A tryptophan on a loop of flavodoxin is the most distinctive residue of this binding site, which also holds a second tryptophan, several glycines and a cluster of glutamates. A helical minibinder of 77 residues lies against it. The structures and binding effects described here are all computed estimates, not measurements.

Target: MSEIAIVYWSGTGNTEMMAKAIKEGIESSGGVALLKSVENAGLDDIKDAKAIVLGSPAMGAEELSEEMESFVSKMEKEGIKDKVAGAFGSYGWGDGQWMRDFVDRLRNDGFGVVGDGLMINSTPDEEGLERCREYGRMILKEIK

Starting binder: SSPEAIGAALVERAKMLMKIALYTFIREGKVDQKAMAEIKKVIEQMEGLEEKLKDDKKFQRILKVARNFYKWLEEQQ

A model of the two together, with the target as the first chain:
């Protein structure tokens, strides 16, 4: 069972690039991370993890994707809490409000969210991918 | 019939139309011209209430996001 579970939804691939880079950062520092798209994930993938890292792009009106919204709602219904958390995603037209709302929600749900979430405008460039790797290293540090 | 009720309905319609347009773009790589036109119409209707609802933070945020989204759609053509 992995100590860190990364679960994400991605429409155009940008959030998936971020998720893979976060996993790279964790593993380059000796951690073990499960990486799954939200369509392939269940609560069994996260319930024993020390950290969960959740990703969604900003959809239209500064919201999570419907798929990630459903996953988070299941977590809440089942009372999953008291873990380290990360939040991440890409955006194109808003100002990051979806990420602020997401982080606030996770904190209210009982998670220790690392930083203020990680957001990247549009397609991550190499510096953006390095920010993702650093975020992964930060998450690993919080559970050690 | 109140500005608050009309504004809330426009917010929900704008959110729905942006979602439709975005998922169509993701799935097909194309701008949905009908959704784009309807988004413009909703923005214009929201602008008609902008002053009356100046203190409604959700209304004002969605109007700003809708304007930015519409501009982004134009750029994808």
């Amino acid at each position: 069972m992995s100590e860190i579970a990364i679960v994400y939804w991605s429409g155009t691939g940008n959030t998936e690039m971020m998720a893979k880079a976060i996993k790279e950062g964790i593993e380059s520092s000796g951690g073990v991370a499960l990486l799954k798209s939200v369509e392939n994930a269940g609560l069994d993938d996260i319930k024993d993890a020390k950290a969960i890292v959740l990703g969604s792009p900003a959809m239209g009106a500064e919201e999570l994707s419907e798929e990630m919204e459903s996953f988070v709602s299941k977590m809440e219904k089942e009372g999953i809490k008291d873990k380290v958390a990360g939040a991440f995603g890409s955006y194109g037209w808003g100002d990051g409000q979806w990420m602020r709302d997401f982080v606030d929600r996770l904190r209210n749900d009982g998670f220790g969210v690392v930083g203020d979430g990680l957001m990247i405008n549009s397609t991550p460039d190499e510096e953006g991918l390095e920010r993702c790797r650093e975020y992964g290293r930060m998450i690993l540090k919080e559970i050690k | 019939s109140s500005p608050e009720a009309i504004g809330a309905a426009l917010v929900e319609r704008a959110k729905m139309l942006m979602k439709i347009a975005l998922y169509t773009f993701i799935r097909e790589g194309k701008v949905d011209q009908k959704a784009m036109a309807e988004i413009k119409k909703v923005i214009e209707q929201m602008e008609g209430l902008e002053e009356k609802l100046k203190d409604d933070k959700k209304f004002q945020r969605i109007l700003k996001v809708a304007r930015n989204f519409y501009k982004w759609l134009e750029e994808q053509q």

Each mutant is compared with the reference, the best design so far, beginning with the starting binder. Edits are always to the binder.

Is binding preserved, improved or reduced by changing lysine 15 to methionine, tyrosine 23 to lysine and isoleucine 26 to valine, all on helix 1? Lys15 touches target Ala61 and forms a salt bridge with Glu63. Tyr23 rests on target Trp9 and Met59 and hydrogen-bonds to Glu67, while Ile26 meets target Gly11.

Predicted binding is reduced, and the mutant cannot be placed reliably. Losing a salt bridge or an aromatic contact could be responsible, but the edits cannot be separated.

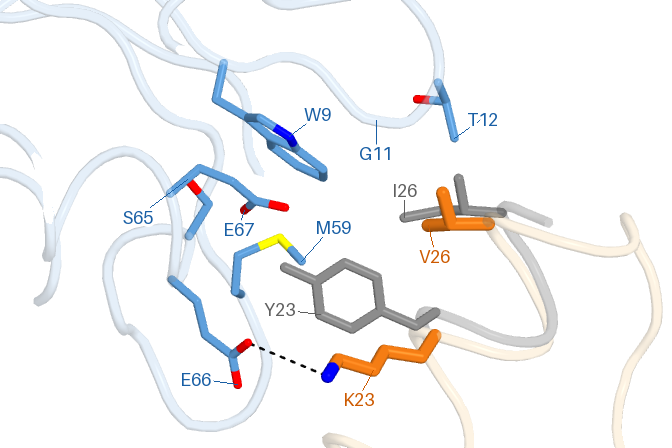
Tyrosine 23 to lysine and isoleucine 26 to valine near target Trp9, Gly11 and Met59, with old side chains gray, new ones orange and target residues blue. Only one of the repeated predictions is pictured each time, with dashes for its possible hydrogen bonds; a bond that most other predictions lack is treated as absent in the text.

Is lysine 19 to arginine an improvement? Lys19, on helix 1, lies against target Glu66 and pairs with its charge.

No; predicted binding is neither better nor worse. Arg19 pairs with target Glu63 instead, while binder Tyr23 gains contact with target Glu66 and a hydrogen bond to its backbone. One salt bridge seems to substitute for another.

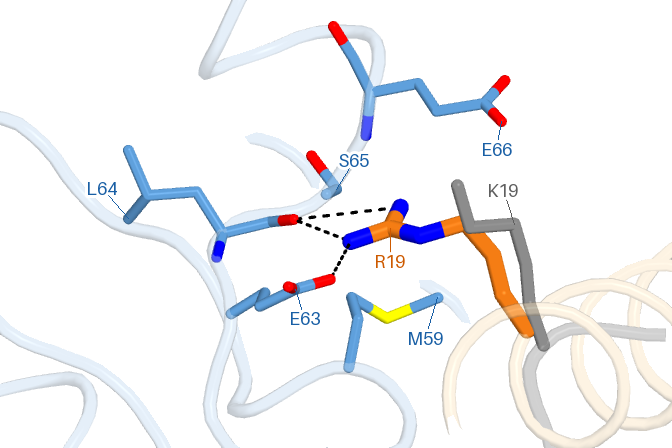
Lysine 19 to arginine near target Glu63 and Glu66.

Is it a good or bad idea to combine methionine 18 to isoleucine, valine 65 to asparagine and tryptophan 72 to isoleucine? Met18, on helix 1, covers target Gly60 and Ala61. On helix 3, Val65 grazes that loop and target Trp93, against which binder Trp72 leans.

A bad idea: computed binding drops, and no dependable pose emerges. Branching at 18, polarity at 65 or the missing ring at 72 might each contribute.

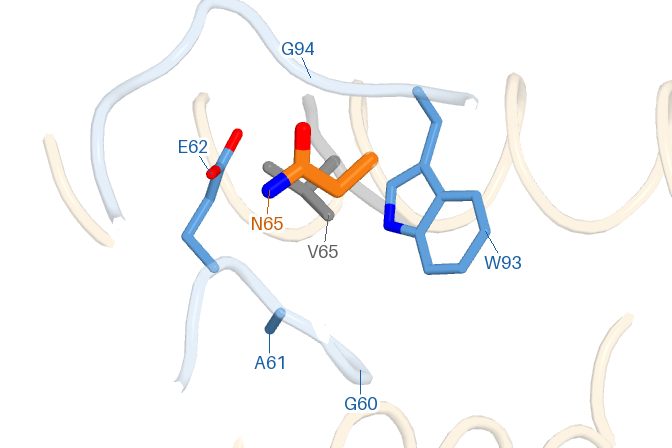
Valine 65 to asparagine near target Ala61, Glu62 and Trp93.

Where does methionine 18 to tyrosine land relative to the reference? This time the side chain over target Gly60 and Ala61 changes alone.

Below it in the prediction, with its placement uncertain. A rigid ring probably fits against the loop's backbone less easily than flexible methionine.

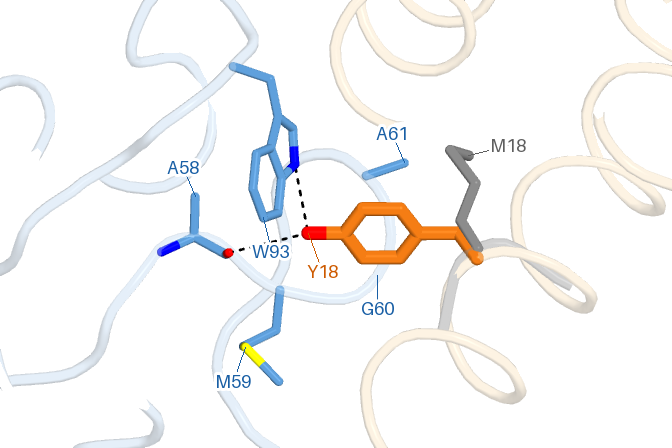
Methionine 18 to tyrosine near target Gly60 and Ala61.

How does leucine 22 to tyrosine rate? Leu22, on helix 1, contacts target Met59 and Trp93.

Most likely neutral for predicted binding. Tyr22 keeps both partners and reaches target Trp9, while binder Tyr23 again engages target Glu66. There appears to be room for a ring, but no reward for it.

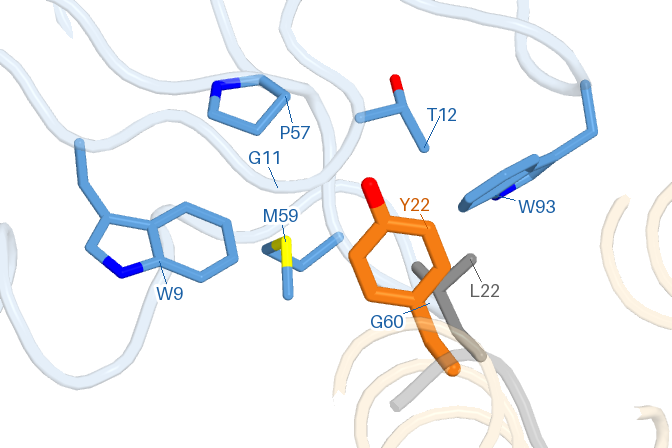
Leucine 22 to tyrosine near target Trp9, Met59 and Trp93.

What does isoleucine 26 to tyrosine do to affinity? Ile26 sits against target Gly11.

It has no discernible effect on computed affinity. Tyr26 spreads over target Trp9, Gly11, Thr12 and Met59, while binder Arg61 loses touch with target Gln97. A broader footprint need not make a better design.

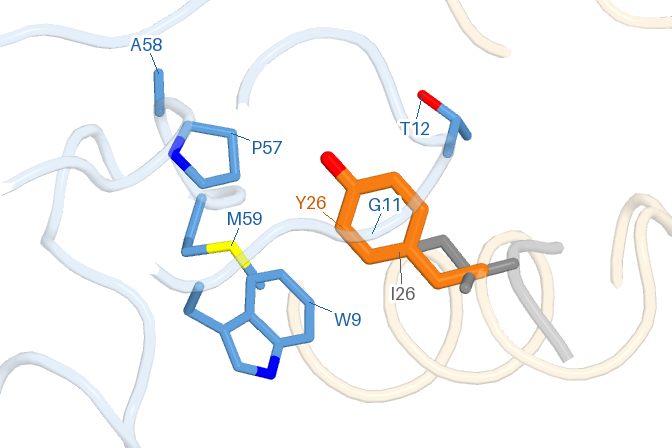
Isoleucine 26 to tyrosine near target Trp9, Gly11, Thr12 and Met59.

Does binding hold, rise or fall with arginine 61 to valine? Arg61, on helix 3, lies against target Gln97.

It is predicted to fall, and the pose becomes doubtful. The previous mutant loses the Gln97 contact without a net cost, so the likelier cause is removing a positive charge near an acidic surface, or valine's poorer fit in a helix.

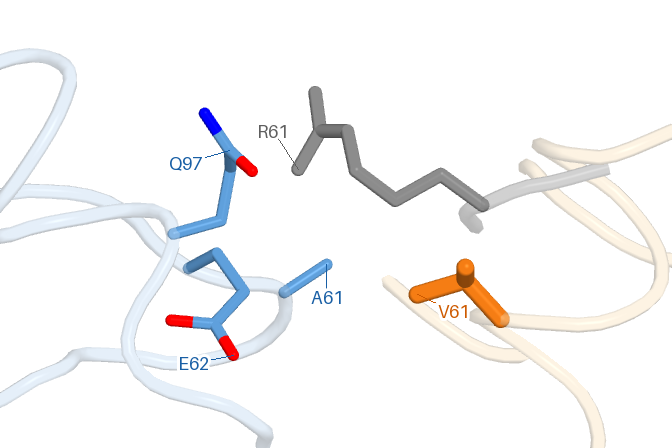
Arginine 61 to valine near target Glu62 and Gln97.

Does methionine 18 to tryptophan improve on the reference? Met18 still covers target Gly60 and Ala61.

No, it is a predicted regression, without a trustworthy pose. As with tyrosine, the ring is probably too bulky for this close approach to the backbone.

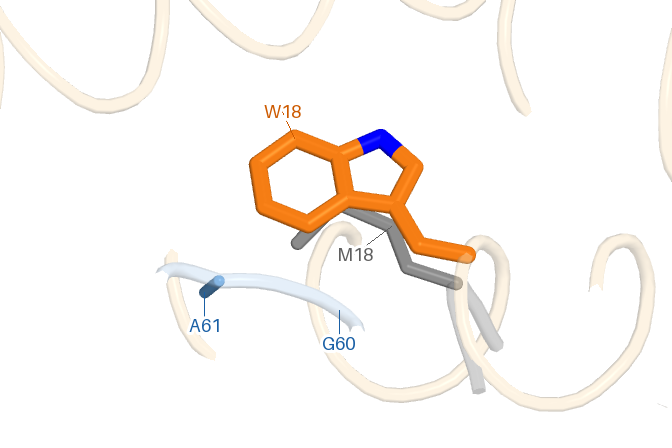
Methionine 18 to tryptophan near target Gly60 and Ala61.

Isoleucine 62 to phenylalanine: good or bad for binding? Ile62, on helix 3, only brushes target Ala61.

Neither, really; modelled binding holds steady. Phe62 settles onto target Ala61, but binder Met18 loses that contact and binder Lys15 loses its bridge to target Glu63. The gain and losses may cancel.

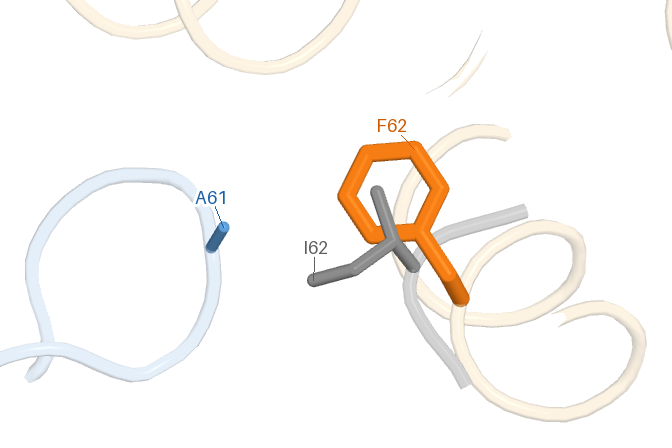
Isoleucine 62 to phenylalanine near target Ala61.

Where does lysine 15 to histidine stand against the reference? Lys15 touches target Ala61 and bridges to Glu63.

On par, by the computation. His15 contacts both and hydrogen-bonds to target Glu63, which may compensate for the salt bridge. Binder Tyr23 also takes over from Lys19 in packing against target Glu66.

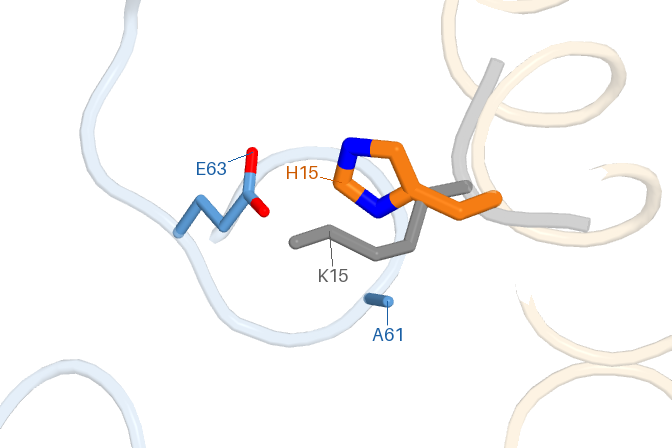
Lysine 15 to histidine near target Ala61 and Glu63.

How should isoleucine 26 to arginine be rated? Ile26 offers a nonpolar surface to target Gly11.

Most likely very harmful: predicted binding falls sharply, and no convincing pose is found. Since tyrosine is tolerated here, the trouble is probably less arginine's size than the cost of partly burying its charge.

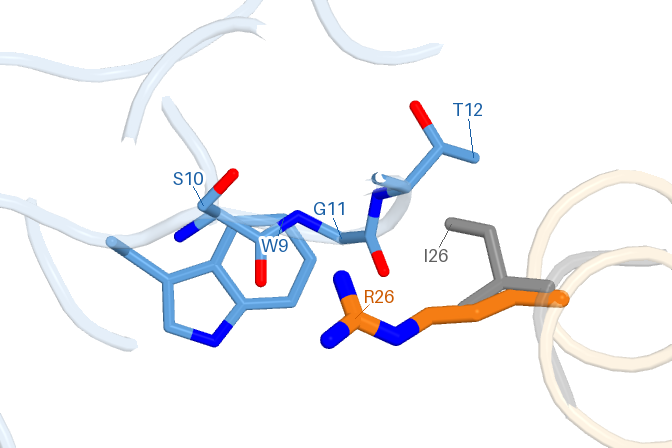
Isoleucine 26 to arginine, laid onto the reference's pose, near target Trp9, Gly11 and Thr12.

How does asparagine 68 to aspartate affect affinity? Asn68, on helix 3, rests on target Trp93 and hydrogen-bonds to its backbone.

Predicted affinity increases greatly, and this mutant becomes the reference. Asp68 only skims target Trp93 and Gly94. Elsewhere, binder Arg61 gains a salt bridge with target Glu62, and binder Val65 meets target Ala61 as binder Lys15 leaves it. The local contacts do not explain the gain; helix 3 may be seating itself more favorably.

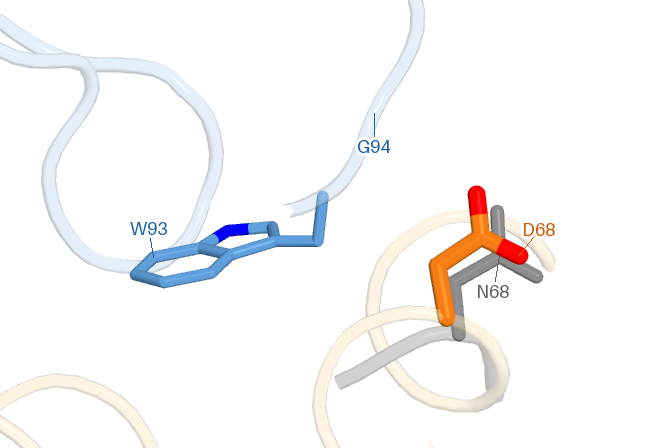
Asparagine 68 to aspartate near target Trp93 and Gly94.

Is binding preserved, improved or reduced after leucine 22 to proline? Leu22 still touches target Met59 and Trp93.

It is predicted to be preserved, so the reference keeps leucine. Pro22 retains only target Trp93, and binder Val65 leaves target Ala61. Perhaps in compensation, binder Phe25 reaches target Thr12 and binder Asp68 hydrogen-bonds to the backbone of target Gly94. Proline usually disturbs helices, so this tolerance deserves caution.

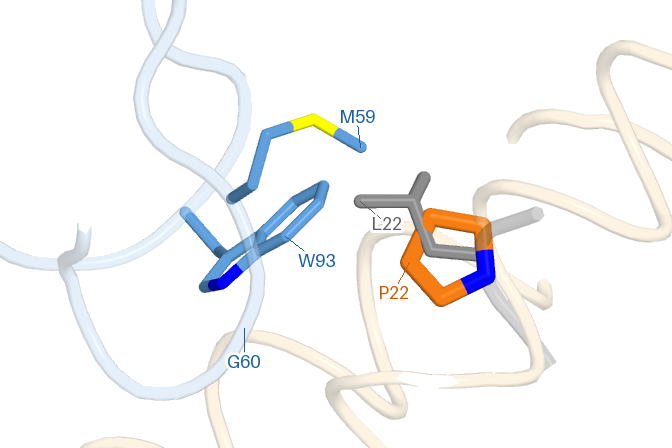
Leucine 22 to proline near target Met59 and Trp93.

Do lysine 15 to threonine, tyrosine 23 to histidine and phenylalanine 69 to valine together make an improvement? Lys15 bridges to target Glu63, Tyr23 engages target Trp9, Met59 and Glu67, and Phe69, on helix 3, leans on target Trp93.

No, a large regression is predicted. Thr15 has no lasting partner and His23 merely grazes target Glu66, though Val69 still touches target Trp93. Binder Met18 and Leu22 also lose contacts, while binder Arg61 gains a hydrogen bond to the backbone of target Ala61. Losing Tyr23 is a plausible cause, but it is not isolated.

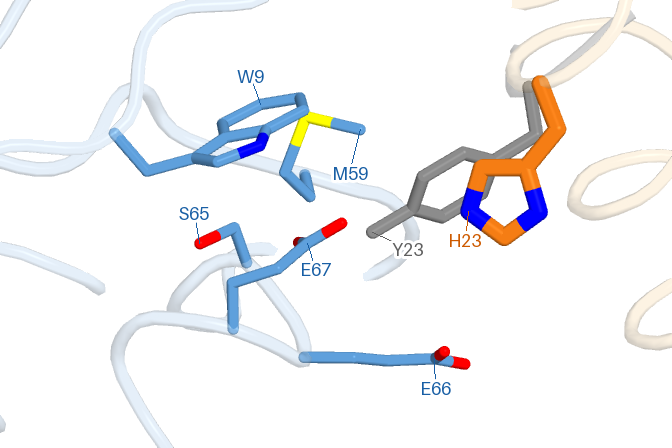
Tyrosine 23 to histidine near target Trp9, Met59, Glu66 and Glu67.

Is combining lysine 19 to arginine, leucine 22 to proline and valine 65 to leucine a good or bad idea? Lys19 pairs with target Glu66, Leu22 touches target Met59 and Trp93, and Val65 now contacts target Ala61 and Glu62.

A good idea: expected affinity rises, and all three edits enter the reference. Arg19 switches to target Glu63, Pro22 keeps target Trp93, and Leu65 keeps both of valine's partners. Binder Asp68 bonds to the backbone of target Gly94, while binder Met18 leaves target Ala61. The first two edits are neutral singly, which hints at better filling by leucine, but the combination may be what matters.

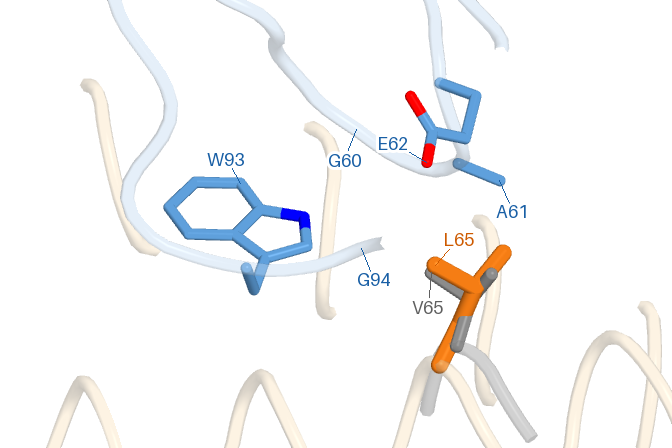
Valine 65 to leucine near target Ala61 and Glu62.

Where does isoleucine 26 to phenylalanine land relative to the reference? Ile26 now lies against target Trp9 as well as Gly11.

On par in the prediction, so isoleucine stays. Phe26 keeps both partners and adds target Thr12 and Met59. As with tyrosine, a ring seems to fit here without bringing a net benefit.

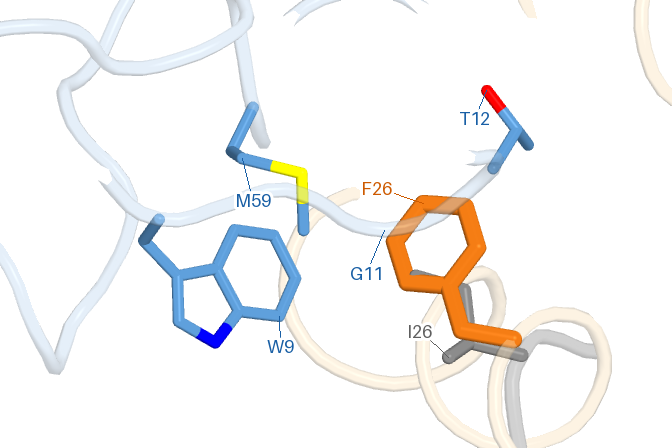
Isoleucine 26 to phenylalanine near target Trp9, Gly11, Thr12 and Met59.

How does alanine 35 to glutamine rate? Ala35, on helix 2, has no consistent contact with the target.

Most likely beneficial for predicted binding, and the edit is kept. Gln35 also stays off the interface. Binder Pro22 gains target Met59, while binder Asp68 loses its bond to target Gly94. The effect is presumably indirect, and the contacts do not explain it.

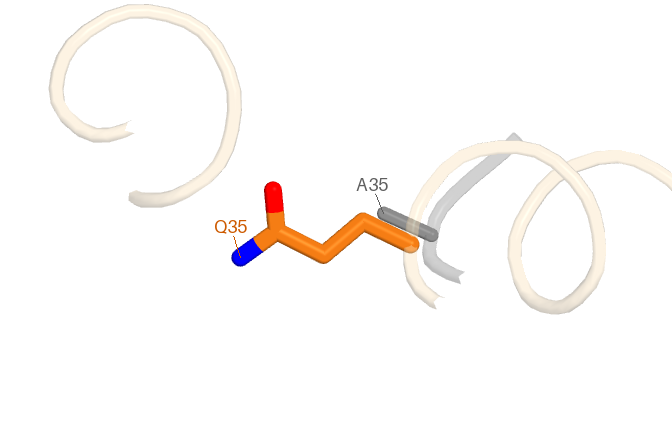
Alanine 35 to glutamine, with no target residue close enough to be drawn.

This mutant is the best design overall, and is predicted to bind far better than the starting binder. It carries lysine 19 to arginine, leucine 22 to proline, alanine 35 to glutamine, valine 65 to leucine and asparagine 68 to aspartate.

Final binder: SSPEAIGAALVERAKMLMRIAPYTFIREGKVDQKQMAEIKKVIEQMEGLEEKLKDDKKFQRILKLARDFYKWLEEQQ

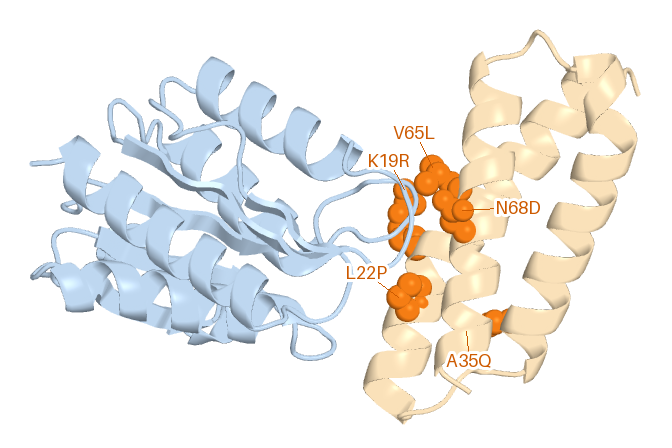
The whole final complex, with the target pale blue, the binder pale orange and the side chains that differ from the start as orange spheres.

The predictions favor a binder that covers both of the target's tryptophans with largely nonpolar side chains. Binder Pro22, Phe69 and Trp72 gather around target Trp93, while binder Tyr23 and Ile26 cover target Trp9, with binder Phe25 on nearby target Thr12. Tyr23 also hydrogen-bonds to target Glu67 and the backbone of Glu66, and both mutants that replace it fare worse, though each carries other edits. Against the target's loop from Gly60 to Glu62, the favored binder residues are a flexible methionine at 18 and an aliphatic side chain such as leucine at 65.

Among the binder's charges, the predictions favor aspartate over asparagine at 68, and retain basic residues at 19 and 61, near the target's glutamates. They disfavor bulky rings at 18, valine at 61 and, most strongly, arginine at 26. Aromatic rings at 22, 26 or 62 are tolerated, but their added contacts bring no computed gain.